Sequence changes in a nanobody designed against UPF0147 protein MA03_06815

The target was UPF0147 protein MA03_06815 from Thermofilaceae.

Target sequence: MAQEMAPQVRTAIEILKQIADDRGVPRNIRRVATEAIEILMDNKMSTGLRAATVISKLDEVSTDPNMPLFARTKIWQVTSLLEQVKD

Starting nanobody, numbered sequentially rather than by an antibody scheme: QVQLVESGGGLVQAGGSLRLSCAASGRDDLVIAMGWFRQAQGKEREFVATIGLFLGSTYYTNSVKGRFTISRDDATNTVYLQMNSLKPEDTAIYYCAAFSVLYGRYGYGPENYAYWGQGTQVTVSS

Predicted structure:
């Protein structure tokens, strides 16, 4: 069964996969990325709620001093995409 | 790498119950869900149920809703499928499977699962 997704959500998932699969990213940050993907794929939540939940989760990790700049840039891209999502 | 080992299959009369277990060993940080598929003789492998490993959200194919319950024990890294009110059409090999974020774009088809167990036979007699 295929699930329709907003383009911004699909693009956000692709960027999050890059973070989750990158061994140059600390494991705790890679875990946040994989958990965010689970949230975005959870069709028991409205799309807007998925987006808001992930934005909040990514904000919590944004102060981690171990986050490399390239991962931070990708997290900002994800946040920007998800801010466009409405119910 | 993740290895999945199923147990709990067997022969049961219609209306009876079985509980399947799937023990996961090893590690893959990209796995976000585990679930069950089944394959009846001469048929394609079909989705039965899945559970998200972070949120715990459950999904079921329509034919098992209300009869089957998927659950997980985080402490033992084991997923269960409680099968109640079994029918002869539930007869199949049941496979445990694990869903990786790298494959999980298009729903619950078997092509989206990275790891598979060897399967356990469930036979429901009329």
């Amino acid at each position: 069964m295929a699930q329709e997704m907003a383009p911004q959500v699909r693009t956000a998932i692709e960027i999050l996969k890059q973070i989750a699969d990158d061994r140059g990213v600390p494991r705790n940050i890679r875990r946040v990325a994989t958990e965010a993907i689970e949230i975005l794929m959870d069709n028991k939540m409205s799309t807007g709620l998925r987006a808001a939940t992930v934005i909040s989760k990514l904000d919590e990790v944004s102060t981690d001093p171990n986050m490399p700049l390239f991962a931070r840039t990708k997290i900002w891209q994800v946040t920007s995409l998800l801010e466009q999502v409405k119910d | 790498q993740v290895q999945l080992v199923e147990s709990g299959g067997g022969l049961v009369q219609a209306g009876g119950s079985l509980r399947l277990s799937c023990a996961a060993s090893g590690r893959d940080d990209l796995v976000i869900a585990m679930g069950w598929f089944r394959q009846a003789q001469g048929k394609e492998r079909e989705f039965v149920a899945t559970i998200g490993l972070f949120l715990g959200s459950t999904y079921y194919t329509n034919s098992v809703k209300g009869r089957f319950t998927i659950s997980r024990d985080d402490a033992t890294n084991t997923v269960y499928l409680q099968m109640n009110s079994l029918k002869p059409e539930d007869t199949a090999i049941y496979y445990c499977a694990a869903f990786s974020v790298l494959y999980g774009r298009y729903g619950y088809g078997p092509e989206n699962y990275a790891y598979w167990g060897q399967g356990t036979q469930v036979t429901v007699s009329s």

All structures here were computed, and the effect of each sequence change was inferred from those predictions rather than measured.

The first mutant changed R to M at position 27 in CDR1 and F to E at position 54 in CDR2. Binder R27 had sat near the target's own, like-charged R27, while F54 had rested on target E35 and I39 and made a backbone hydrogen bond to E38. With these substitutions, the binder was predicted to bind far less avidly, and the starting design remained the incumbent, the best so far. No reliable pose emerged. A glutamate beside two target glutamates would plausibly be repelled, though the substitutions were not tested separately.

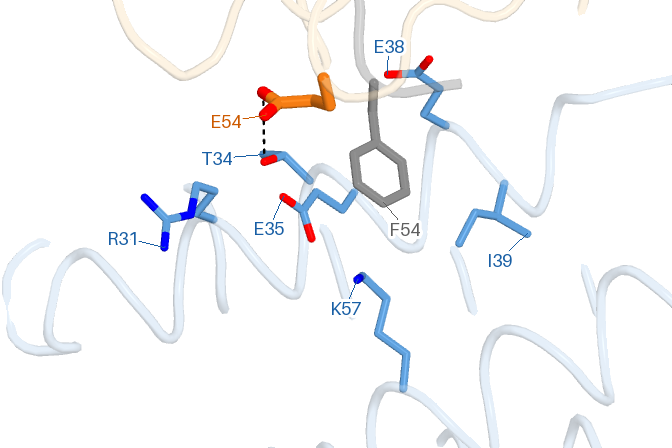
F to E at binder position 54, with the old side chain gray, the new one orange and target residues, including E35, E38 and I39, blue. Throughout, dashed lines are the polar contacts of just the one model drawn; the description keeps to bonds found in a majority of the models.

Next came T to S at position 58 and Y to Q at position 59, both in CDR2. T58 had made a backbone hydrogen bond to target K44, and Y59 had hydrogen-bonded to target D42 and N43 while lying against N43 and K44. Predicted binding was impaired, and the mutant was dropped. S58 kept the backbone bond, but Q59 only grazed this target loop. Losing the tyrosine seemed the likelier cause, despite new CDR3 contacts with target M41 and N43.

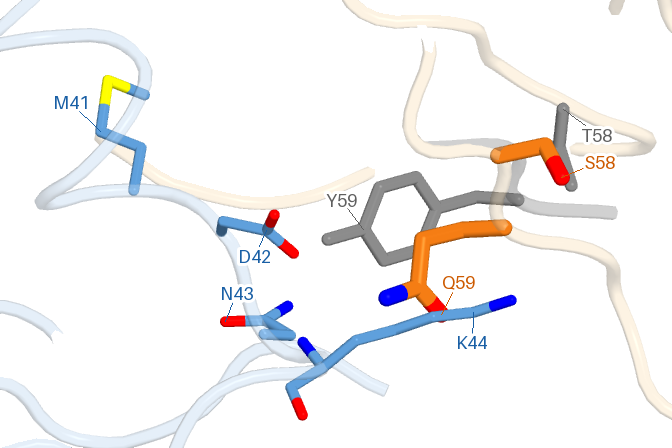
T to S at position 58 and Y to Q at position 59, beside target D42, N43 and K44.

Another mutant paired G to P at position 56 in CDR2 with F to W at position 99 in CDR3. G56 had brushed target E38, and F99 had leaned on target M41. In a word, the prediction was worse, and by a wide margin. The binder could not be placed with confidence. Proline may have distorted CDR2, or tryptophan may have been too bulky.

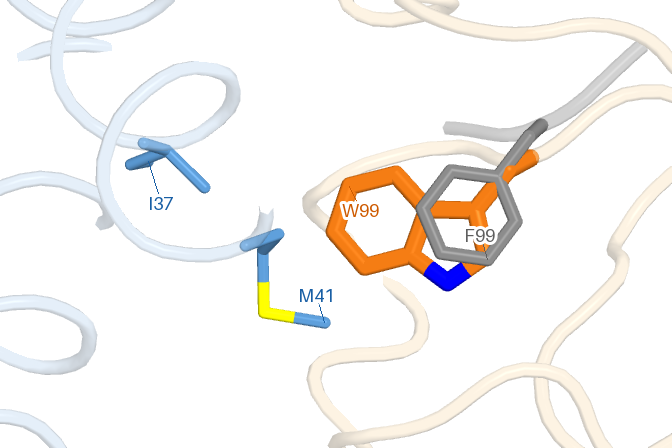
F to W at position 99, with target I37 and M41.

R to S at position 105 altered a CDR3 residue that had no consistent contact with the target. Modelled engagement remained about steady, and the incumbent was retained. S105 only skimmed target M41, suggesting that neither side chain contributed much.

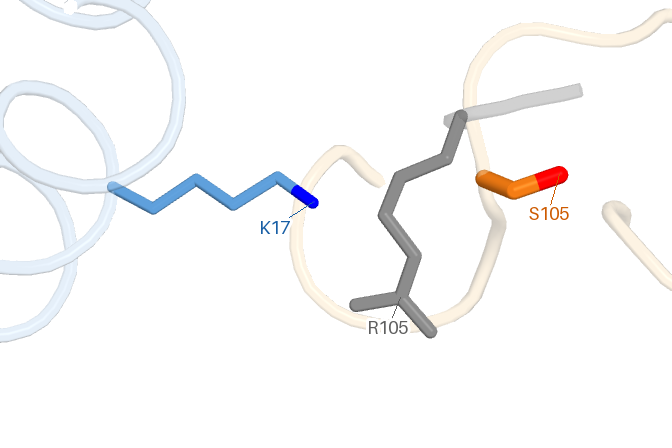
R to S at position 105, with target K17.

G to F at position 52 in CDR2 was combined with F to N at position 99. G52 had lightly touched target E38, and F99 had covered target M41. The pair was predicted to impair binding and was discarded. F52 settled against target E38, but binder L55 stopped packing there, and N99 made no lasting contact. Giving up a hydrophobic partner for the methionine plausibly cost more than the new ring supplied.

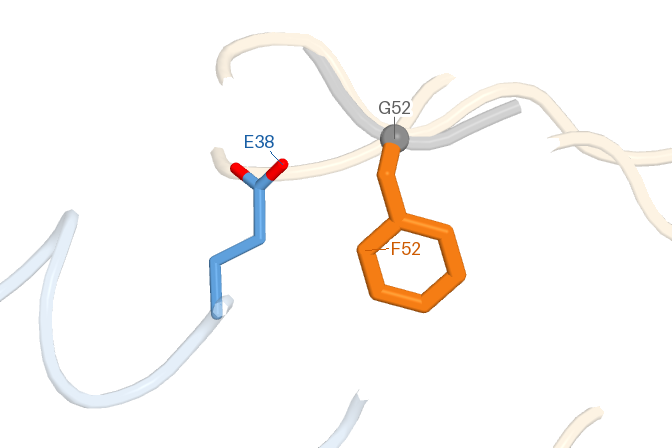
G to F at position 52, beside target E38.

The following mutant carried G to N at position 52, at the fringe of target E38, and R to Y at position 105, which had lacked a steady partner. With both in place, the binder was expected to bind far worse. No dependable pose was obtained, so contacts could not explain the loss.

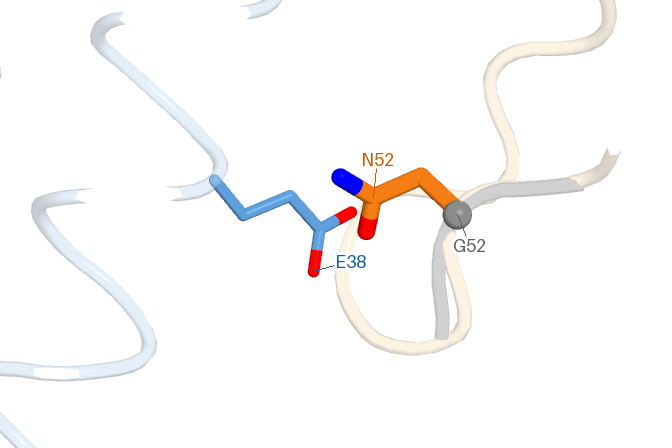
G to N at position 52 near target E38, with the mutant laid onto the earlier design's pose.

F to M at position 54 replaced only the ring that had lain against target E35 and I39. With methionine there, the binder was predicted to hold the target far less avidly. Its placement became uncertain. Since methionine is also hydrophobic, the result suggested that this helix surface favored the flat, rigid shape of phenylalanine, a reading that also fitted the earlier glutamate mutant.

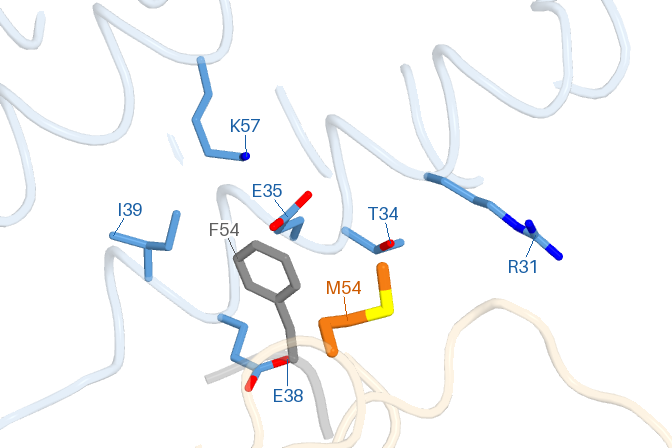
F to M at position 54, with target residues including E35, E38 and I39.

G to R at position 52 came together with Y to W at position 108 in CDR3. The old residues had made only glancing contacts, with target E38 and N43 respectively. Computed binding was improved, and this mutant became the incumbent. W108 lay against target M41 and hydrogen-bonded to its backbone, a dual role suited to an indole ring. R52 still hardly touched target E38, though its charge complemented that acidic region. Binder D29 gained a backbone hydrogen bond to target T34, while binder S57, T58 and Y59 each lost a hydrogen bond. Either substitution, or both, could have driven the gain.

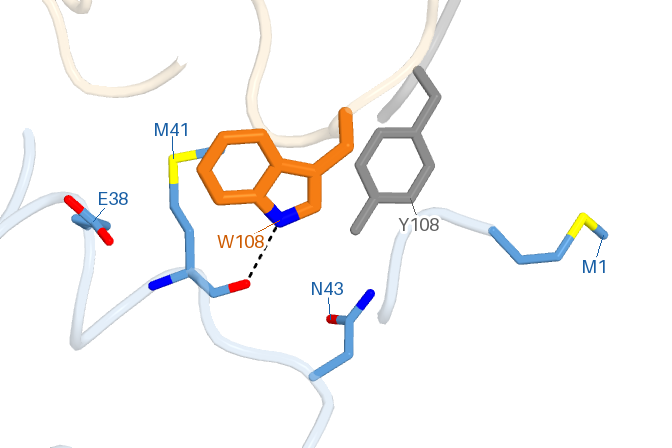
Y to W at position 108, with target residues including M41 and N43.

Y to F at position 106 and W to F at position 108 were then tried in CDR3. Y106 had nestled against target M5, R10 and I13 and hydrogen-bonded to E14, while W108 had held target M41. The predicted verdict was much worse, so the incumbent stood. No trustworthy pose resulted. Both substitutions kept a ring but removed a hydrogen-bond donor, hinting that at least one position needed more than aromatic character.

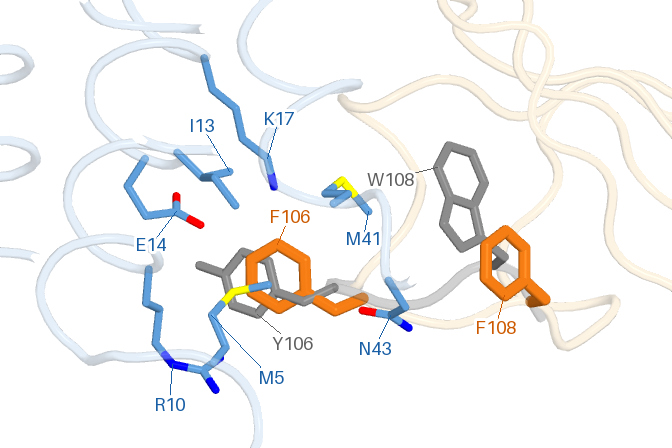
Y to F at position 106 and W to F at position 108, with target residues including R10, I13, E14 and M41.

L to Y at position 30 changed the CDR1 residue resting on target A20. Predicted engagement faded sharply. Y30 still contacted target A20 and added hydrogen bonds to its backbone and to target R30, and CDR2 gained contacts too. However, binder D29 lost its salt bridge to target R30 and its backbone bond to T34. The larger side chain had probably disrupted its neighbor's more valuable interactions.

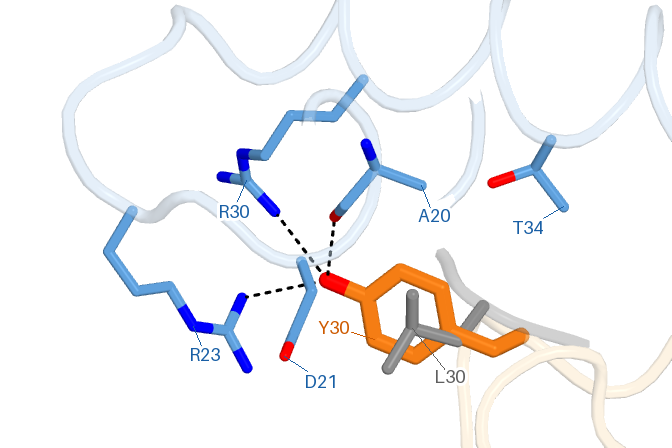
L to Y at position 30, with target residues including A20, R30 and T34.

The next mutant joined L to V at position 55 in CDR2 with L to G at position 102 in CDR3. L55 had packed against target E38, I39 and D42, with a backbone hydrogen bond to E38, and L102 had rested on target D21. The pair greatly impaired predicted binding. The model found no convincing arrangement, but shortening both leucines plausibly removed packing from two separate patches.

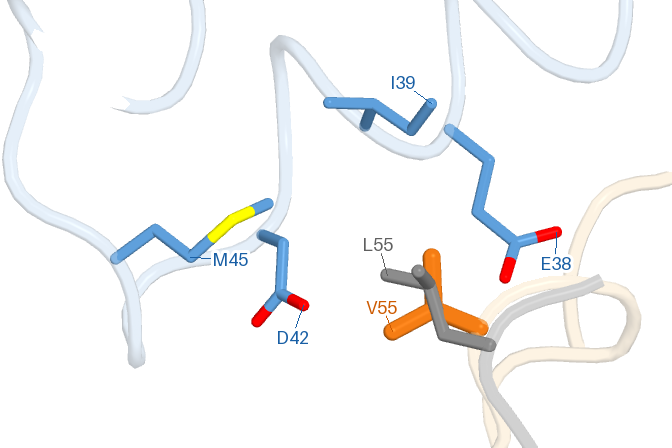
L to V at position 55, with target residues including E38, I39 and D42.

R to F at position 27 was paired with G to Y at position 104 in CDR3. In the incumbent, binder R27 had formed a salt bridge with target D21 and a hydrogen bond to the A20 backbone, despite lying near target R23 and R30. G104 had grazed target K17. With these substitutions, the binder was expected to bind less avidly. F27 had no stable contact, Y104 reached target M41, and binder L55 and Y106 both lost some packing. Either the missing arginine interactions or a disturbed CDR3 could have been responsible.

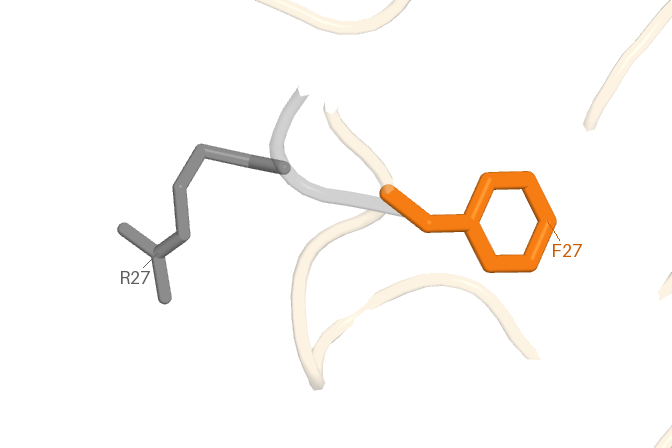
R to F at position 27, with the old binder laid onto the new pose and no target residue close enough to draw.

L to G at position 30 and W to Y at position 108 altered the residues that had lain on target A20 and M41, respectively. Modelled binding was severely impaired, and the incumbent stayed. The pose was unresolved. Tyrosine at 108 had been compatible with a defined pose in the starting design, which cast suspicion on the glycine, but lost packing at both sites may have contributed.

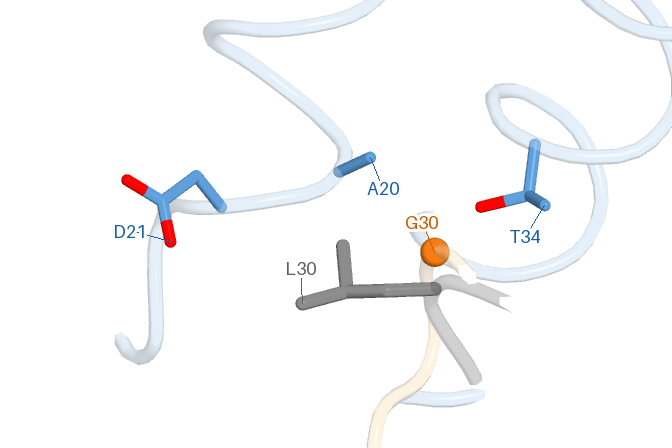
L to G at position 30, with target A20, D21 and T34.

D to E at position 29 in CDR1 accompanied L to F at position 53 in CDR2. D29 had formed salt bridges with target R27 and R30 and backbone hydrogen bonds to R31 and T34, while L53 had brushed target R31 and E38. In a word, the prediction was better, and both substitutions entered the incumbent. E29 kept the salt bridges without those backbone bonds, and F53 scarcely met target E38. Binder T58 regained its bond to target K44, and binder R27 no longer sat near target R30. The longer acid may have allowed a more comfortable fit, although its effect was not isolated.

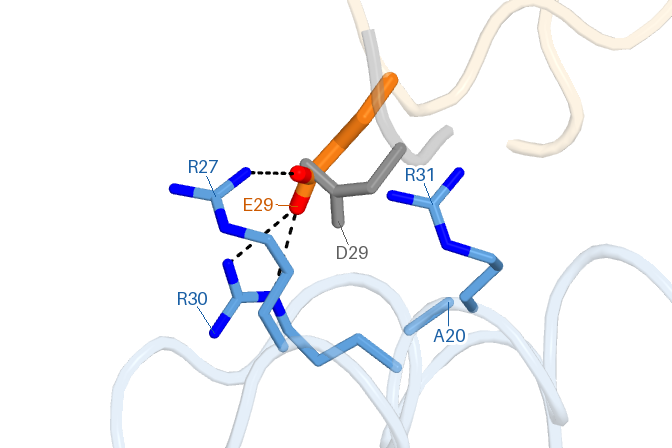
D to E at position 29, with target A20, R27, R30 and R31.

N to D at position 112 changed a CDR3 residue with no persistent target contact. Predicted engagement intensified, making this mutant the incumbent. D112 had no steady partner either, so the contacts did not explain the gain. An effect on loop shape or long-range electrostatics was possible.

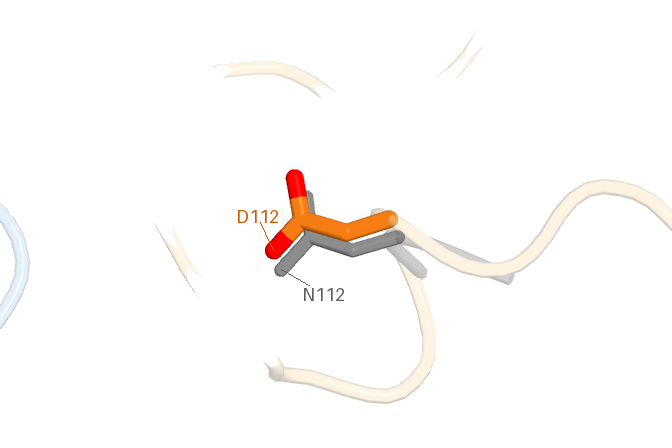
N to D at position 112, with no target residue close enough to draw.

R to I at position 52 replaced an arginine that by then lay against target E38. This substitution greatly impaired computed binding, and arginine was kept. I52 still packed against E38, while binder Y106 lost its packing on target E14. Occupying the space was apparently insufficient, and arginine's charge or reach probably mattered. That fitted the earlier mutants with uncharged phenylalanine or asparagine here, though each had carried a second substitution.

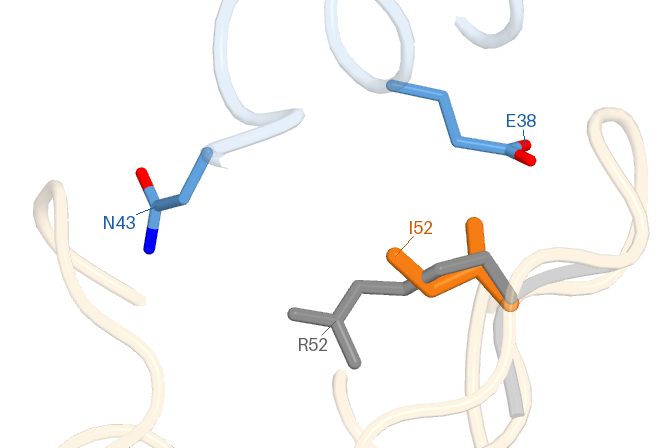
R to I at position 52, with target E38 and N43.

I to T at position 32 in CDR1 was combined with Y to F at position 59. I32 had rested on target E38, while Y59 had hydrogen-bonded to target D42 and the backbones of N43 and K44, also lying against K44. With both in place, the binder was predicted to bind far worse. T32 only skimmed target T34 and E38, F59 kept just its packing, and binder V101 lost its backbone bond to target K17. Together with the glutamine mutant, this suggested that position 59 needed both ring and hydroxyl, though the threonine may have shared the blame.

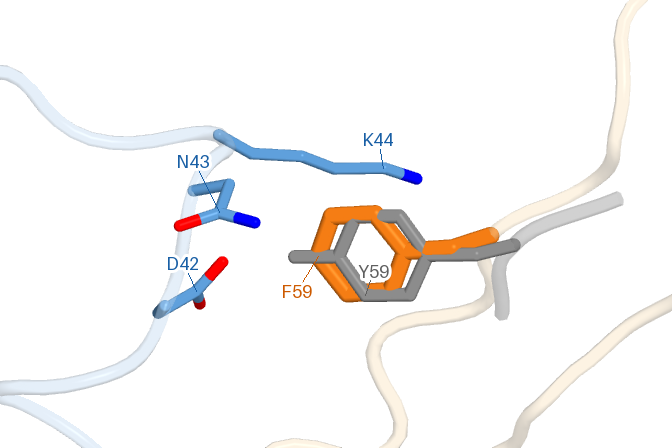
Y to F at position 59, beside target D42, N43 and K44.

The best design overall carried D to E at position 29, G to R at 52, L to F at 53, Y to W at 108 and N to D at 112. It was predicted to bind far better than the starting nanobody, with a confidently modelled interface.

Final sequence: QVQLVESGGGLVQAGGSLRLSCAASGRDELVIAMGWFRQAQGKEREFVATIRFFLGSTYYTNSVKGRFTISRDDATNTVYLQMNSLKPEDTAIYYCAAFSVLYGRYGWGPEDYAYWGQGTQVTVSS

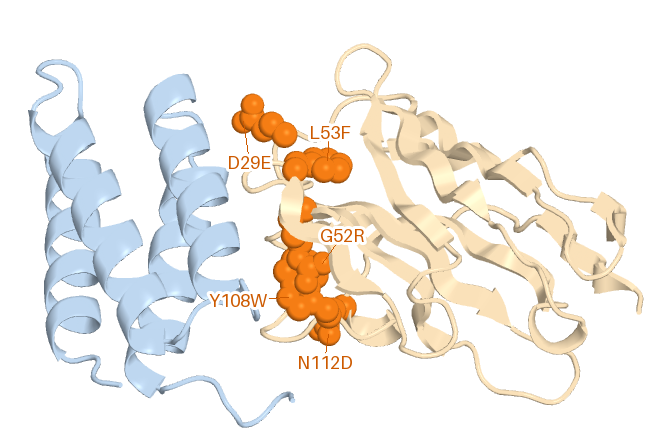
The final complex, with the target pale blue, the binder pale orange and side chains that differ from the start as orange spheres.

The predictions favored a binder that matched the target's local charges, with an acid at position 29 facing target R30 and arginine at 52 beside target E38. They also favored aspartate at 112, for reasons the contacts left open. Hydrophobic packing came from binder L30 on target A20, I32 on E38, F54 and L55 around I39, F99 on M41, V101 on I37 and L102 on D21. Aromatic side chains able to donate hydrogen bonds were preferred at binder Y59, Y106 and W108, which met the target's D42 to K44 loop, E14 and M41, respectively.

The clearest substitutions to avoid, each unfavorable on its own in the predictions, were tyrosine at 30, isoleucine at 52 and methionine at 54. Paired substitutions argued more tentatively against shortening the interface leucines, replacing F99, or stripping the hydrogen-bonding groups from the aromatic residues.